Designing a minibinder against ribosomal protein eS24

The binder covers a patch of eS24, a small ribosomal subunit protein from Euryarchaeota, where a hydrophobic loop lies between charged strands and a helix. It meets this surface with its third and fourth helices.

Target sequence: MELEIINERDNPLFNRKELNVKIIHDGGTPKISEIRDKLSALKSFKMDSFVVRSIETGYGKAESIGKVFVYADPKNMMKIEQQYILKRNGLIEEKKEEN

Starting binder: QSVKQKFIRFVKEARKKAGMEHLETNINEGLQVADELLRLTDSARNKRLLRLFQQELRVTLAEFRQRPSQENVDMMFAYFDFVAEELQ

Folding the sequences together gives this model.
Amino acid sequence: MELEIINERDNPLFNRKELNVKIIHDGGTPKISEIRDKLSALKSFKMDSFVVRSIETGYGKAESIGKVFVYADPKNMMKIEQQYILKRNGLIEEKKEEN
Amino acid sequence: QSVKQKFIRFVKEARKKAGMEHLETNINEGLQVADELLRLTDSARNKRLLRLFQQELRVTLAEFRQRPSQENVDMMFAYFDFVAEELQ
């Protein structure tokens, strides 16, 4: 899986960066957890400082566009982001496997 | 009536029109309220907040026009709630 930031903009109201990321993959659409791991490794994002909000795959393509919000302050992310987005990213998980 | 209270009143009215079909109206009214409040406040903090608010509303409107979704409405109300809380 290869990742490329296509564009980014600052949202100074929420103190976050809003990224569109091109995702090149060999199989079907990657899971958010896989994209998160790759983003953290390649861009040095802290796992608790960003969310993958959506993944859109082109029809019949091994490419996807991910929308990624990166926060300067994790506490602001936890206040601003919707609960279902936080759960989708594993940031508010009731399972005990991460402890 | 304070700048903060005027904005809170705007948010309250906007929530009566929470459907996607009202997003453009709500954004345009939010831009107009922000213009009014910018003329009323002497607070540099309030002015920066209101200008950033207007900037992000315009982005949300552009995104909605290109690809309408409930996410745009949710983001708009997140901006409304945040500004209502942060104004002095």

Every structure and outcome here is a computer prediction, with no laboratory measurement behind it. Each variant is built on, and compared with, the best design so far, called the incumbent. Residues belong to the binder unless marked as the target's.

In helix 3, L52 rests on target P12 and L13, while E56 forms a salt bridge with target R9, hydrogen-bonds to target N11 and touches target L13. In helix 4, M75 lies against target F69. Are L52I, E56Y and M75Y together expected to enhance or reduce affinity? Expected to reduce it greatly. No reliable binding pose emerges, and blame cannot be assigned from this variant alone.

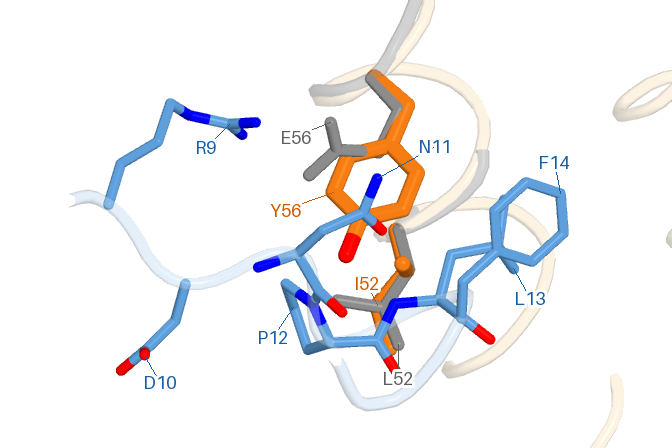
E56Y and L52I beside target residues R9 to F14, with old side chains gray, new ones orange and target residues blue. Dashes in these pictures mark polar contacts in a single prediction; the discussion ignores those that don't recur across predictions.

E63, in helix 3, sits near the like-charged target E18. Relative to the incumbent, is the E63V variant predicted to bind more tightly or more loosely? Far more loosely, with no convincing pose. The contacts do not explain this, though valine's poor fit to helices may contribute.

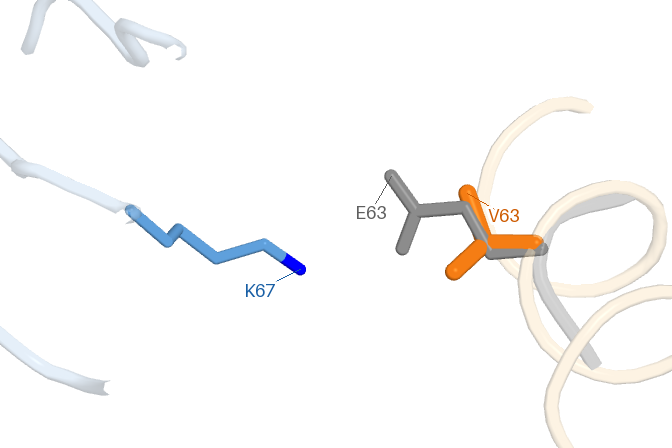
E63V with target K67.

L52 covers target P12 and L13. Is L52I alone predicted to hurt or help binding? It hurts badly, leaving the placement uncertain. Isoleucine is just as hydrophobic, so its branch next to the backbone may be what disturbs the helix or its fit.

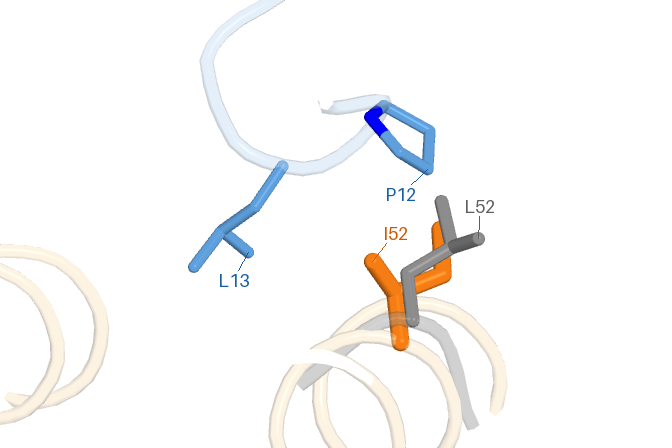
L52I with target P12 and L13.

Near L52 and its loop contacts, V59 leans on target R9, while D74 in helix 4 hydrogen-bonds to target Q82. Are L52K, V59P and D74E expected to raise or lower affinity? To lower it sharply, with no dependable pose. A proline within helix 3 is a plausible culprit, but it is not tested alone.

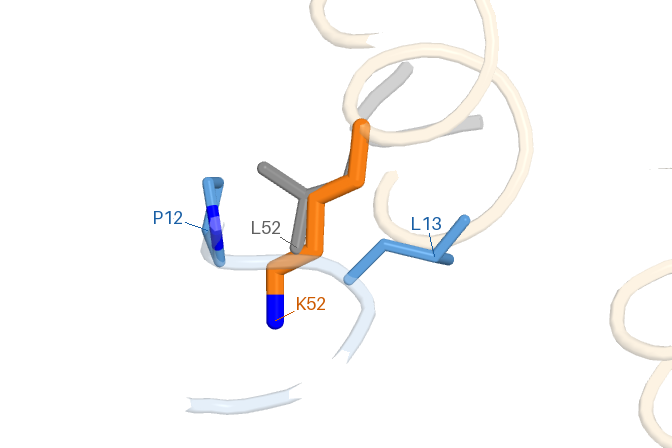
L52K with target P12 and L13.

Y79, in helix 4, hydrogen-bonds to target N11 and lies on target L13 and F14. Q32 in helix 2 and M76 in helix 4 make no lasting target contact. Is the Q32R, M76V, Y79M variant a tighter or looser binder in the prediction? Tighter, and it becomes the incumbent. M79 keeps the hydrophobic contacts, although the hydrogen bonds from positions 79 and 74 vanish, and R32 and V76 stay clear of the target. Flexible methionine may fit the loop better, but the credit belongs to the set.

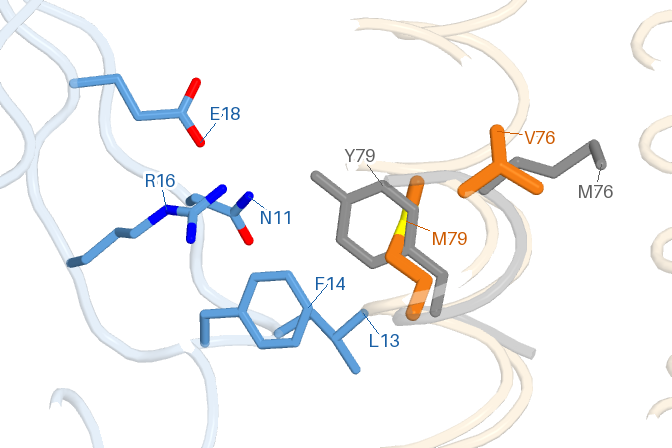
Y79M and M76V with target N11, L13, F14, R16 and E18.

Along helix 4, M79 and F82 both cover target L13 and F14, F82 also reaches target I80, and E85 grazes target K79. Do M79N, F82I and E85W hurt or help modelled binding? They hurt greatly, and no trustworthy pose remains. Stripping hydrophobic cover from the loop is a likely cause.

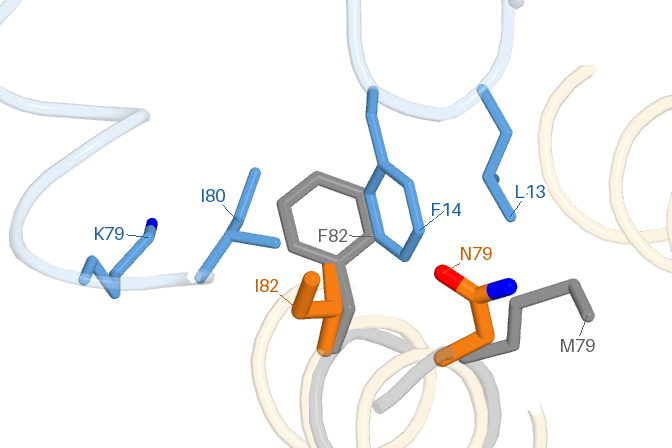
F82I and M79N with target L13, F14, K79 and I80.

A78, in helix 4, only brushes target F14 and I80. Is A78T expected to be affinity-enhancing or affinity-reducing? Neither, so alanine stays. Threonine settles against target F14, suggesting room for a small addition but little reward.

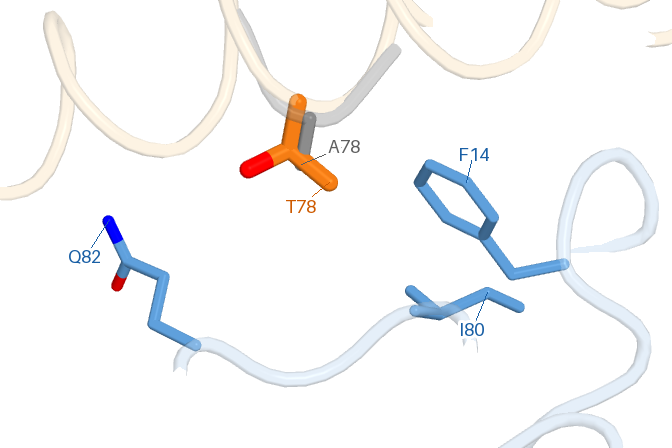
A78T with target F14, I80 and Q82.

M79 rests on target L13 and F14, while R32 and helix 3's Q66 have no stable target partner. Is the R32Q, Q66R, M79Y variant predicted to be tighter or looser than the incumbent? Looser. Tyrosine regains its hydrogen bond to target N11 and A78 meets target F14, without rescuing the variant. This again points toward methionine at 79, although position 32 changes alongside it both times.

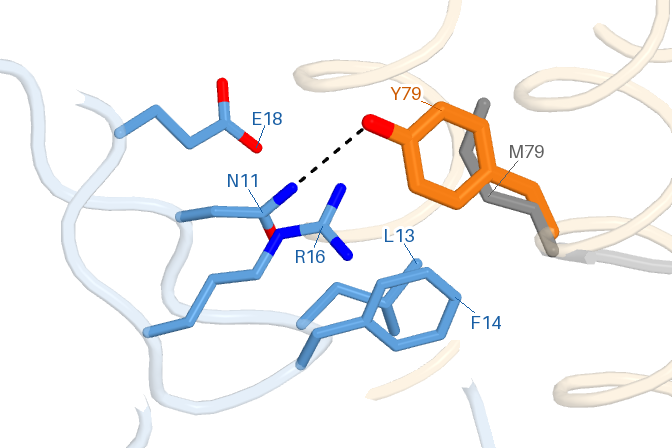
M79Y with target N11, L13, F14, R16 and E18.

L49, in helix 3, skims target L13. Does L49Y hurt or help predicted binding? Neither, and it is not kept. Tyrosine's contact is just as faint, though V83 now meets target L13. Position 49 probably lies too near the rim to matter much.

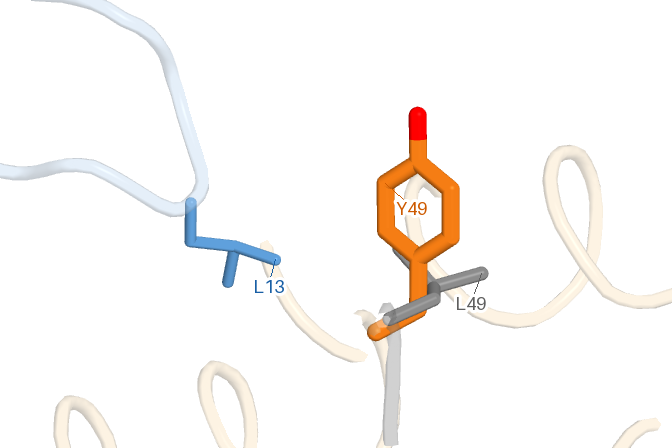
L49Y with target L13.

E56 pairs with target R9 and lies against target N11 and L13. Is E56M expected to strengthen or weaken binding? To weaken it. Methionine touches target N11 and P12 but cannot form the salt bridge. E63 takes up target R9 instead, and M75 leaves target F69. The charge at 56 seems hard to replace.

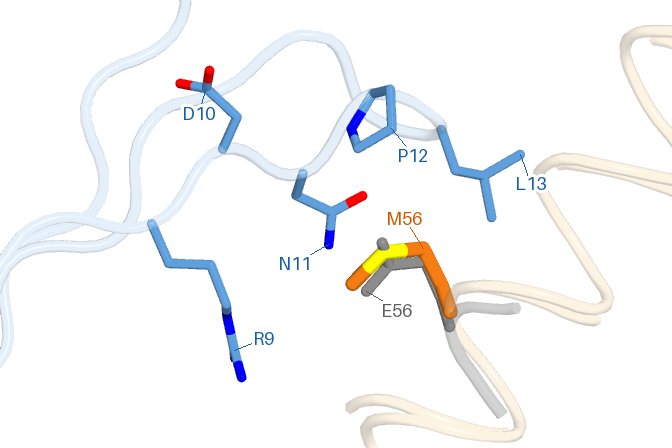
E56M with target R9, D10, N11, P12 and L13.

L23 in helix 2 has no consistent target contact, V59 touches target R9, and M79 covers target L13 and F14. Is the L23M, V59P, M79E variant modelled as tighter or looser? Much looser. M23 stays off the interface, P59 hardly reaches target R9, and E71 loses a salt bridge to target K67. E79 still lies on the hydrophobic loop, where a charge is probably costly, and proline may also distort helix 3.

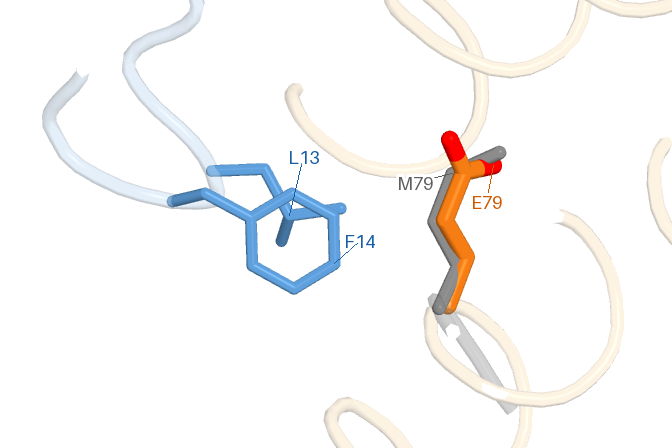
M79E with target L13 and F14.

M75 now sits against target R16 and F69. Is M75E predicted to hurt or help binding? It helps, and this variant becomes the incumbent. Glutamate forms salt bridges with target R16 and R53. As the only substitution it earns the credit, probably because this basic site suits an acid better than a hydrophobic chain.

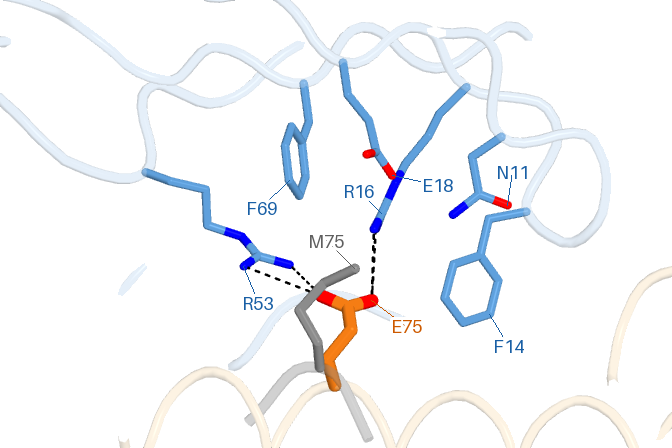
M75E with target N11, F14, R16, E18, R53 and F69.

In helix 3, F53 grazes target L13 and E56 engages target R9, N11 and L13. In helix 4, E86 pairs with target K79. Are F53Q, E56K and E86A expected to enhance or reduce affinity? To reduce it severely, with no credible pose. Acids that paired with the target are gone, and lysine would likely repel target R9.

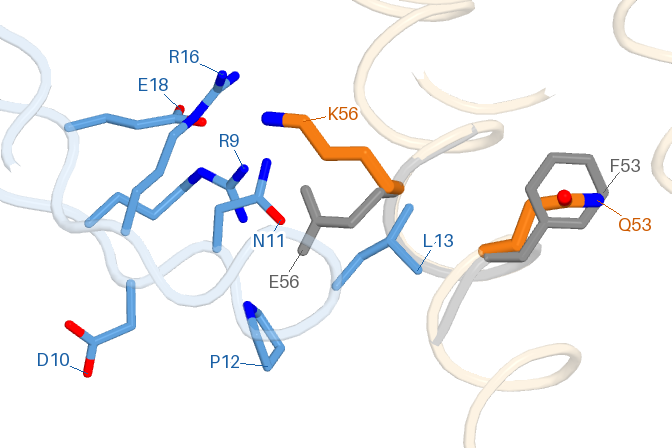
E56K and F53Q with target R9 to L13, R16 and E18.

L52 still lies on target P12 and L13. Is the L52Q variant predicted to be tighter or looser? Neither; it roughly matches the incumbent, which stays. Glutamine keeps the same partners, while F82 and E86 lose touch with target K79. Since isoleucine fares so poorly here, shape seems to matter more than hydrophobicity.

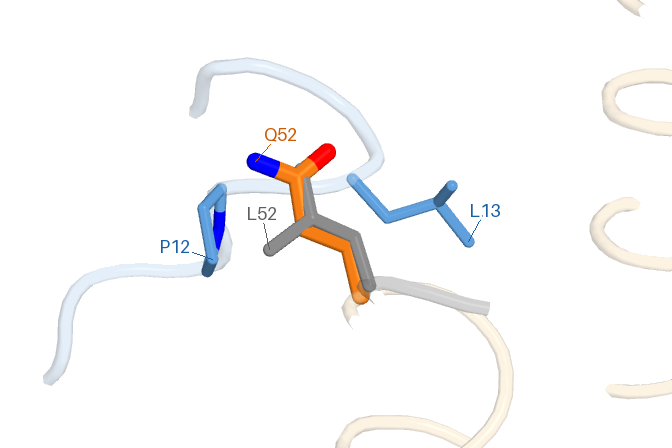
L52Q with target P12 and L13.

L52 touches target P12 and L13, E56 pairs with target R9, and E71 in helix 4 bridges to target R53 and K67. Do L52K, E56Q and E71G hurt or help computed binding? They hurt. K52 keeps the loop contacts, Q56 touches target N11 and L13 without a salt bridge or hydrogen bond, and G71 loses hold of the target. E63 replaces V59 at target R9. The missing acids are the likeliest cause.

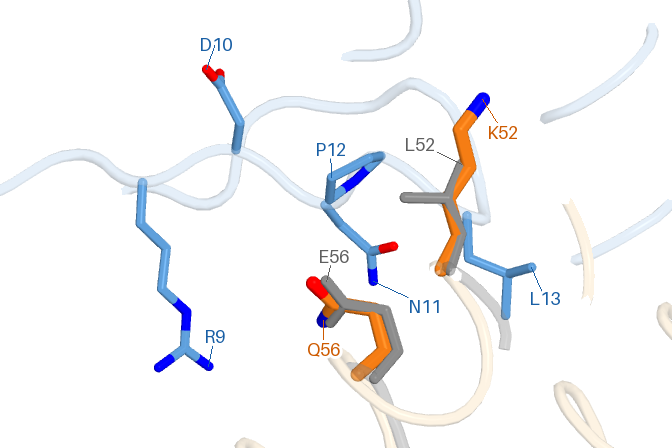
E56Q and L52K with target R9, D10, N11, P12 and L13.

A78 remains in light contact with target F14 and I80. Is A78L expected to raise or lower affinity? To lower it. Leucine meets target Q82 instead, F82 loses target K79, and E75 comes near the like-charged target E18. A side chain larger than threonine may push helix 4 out of place.

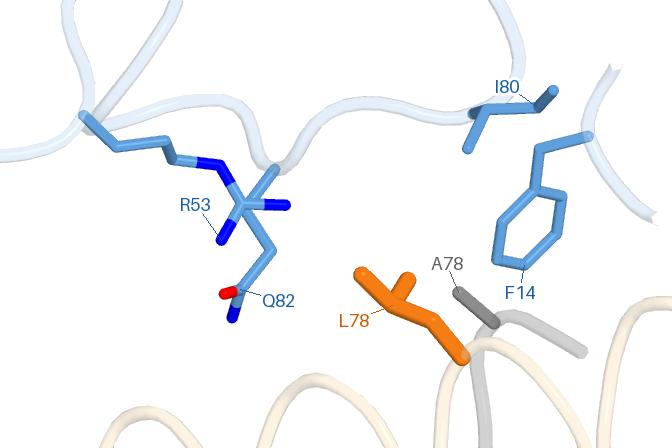
A78L with target F14, R53, I80 and Q82.

L52 rests on target P12 and L13. In helix 4, D74 touches target Q82 and V83 brushes target L13. Is the L52S, D74G, V83F variant predicted to be tighter or looser? Far looser, with no well-defined pose. Serine may be too short to cover the loop, glycine may loosen the helix and phenylalanine may crowd it, but these effects cannot be separated.

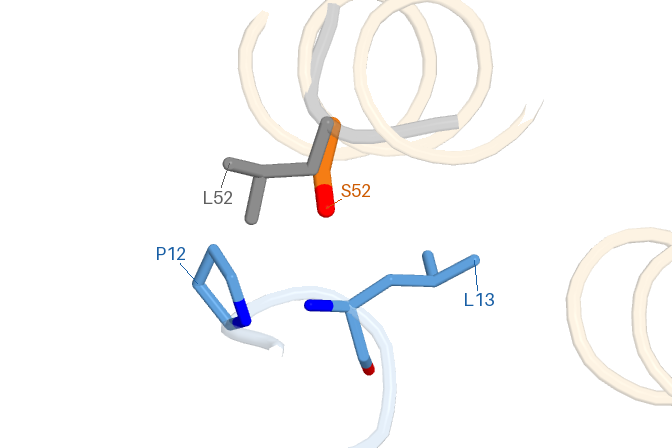
L52S with target P12 and L13.

The best design overall carries Q32R, M75E, M76V and Y79M. It is predicted to bind far better than the start, with a confidently modelled interface.

Final binder: QSVKQKFIRFVKEARKKAGMEHLETNINEGLRVADELLRLTDSARNKRLLRLFQQELRVTLAEFRQRPSQENVDEVFAMFDFVAEELQ

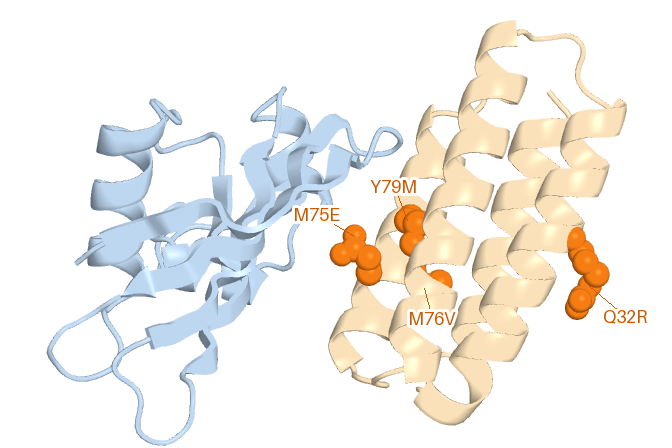
The whole final complex, with the target pale blue, the binder pale orange and side chains that differ from the start as orange spheres.

For this target, the predictions favor a hydrophobic center surrounded by acids. M79 and F82 cover target L13 and F14, with F82 extending to target I80. Position 52 covers target P12 and L13, and does about equally well with leucine or glutamine. Position 78 should stay small, as alanine or threonine.

Around that center, E56 meets target R9 and N11, and E75 meets target R16 and R53. Single substitutions support both glutamates. The models also pair E71 with target R53 and K67, E85 and E86 with target K79, and binder R67 with target E56, though none is tested alone.

The predictions argue against isoleucine at 52, methionine at 56, valine at 63 and leucine at 78. On evidence from combined substitutions only, they also disfavor lysine at 56, proline at 59, glycine in helix 4, and asparagine or glutamate at 79.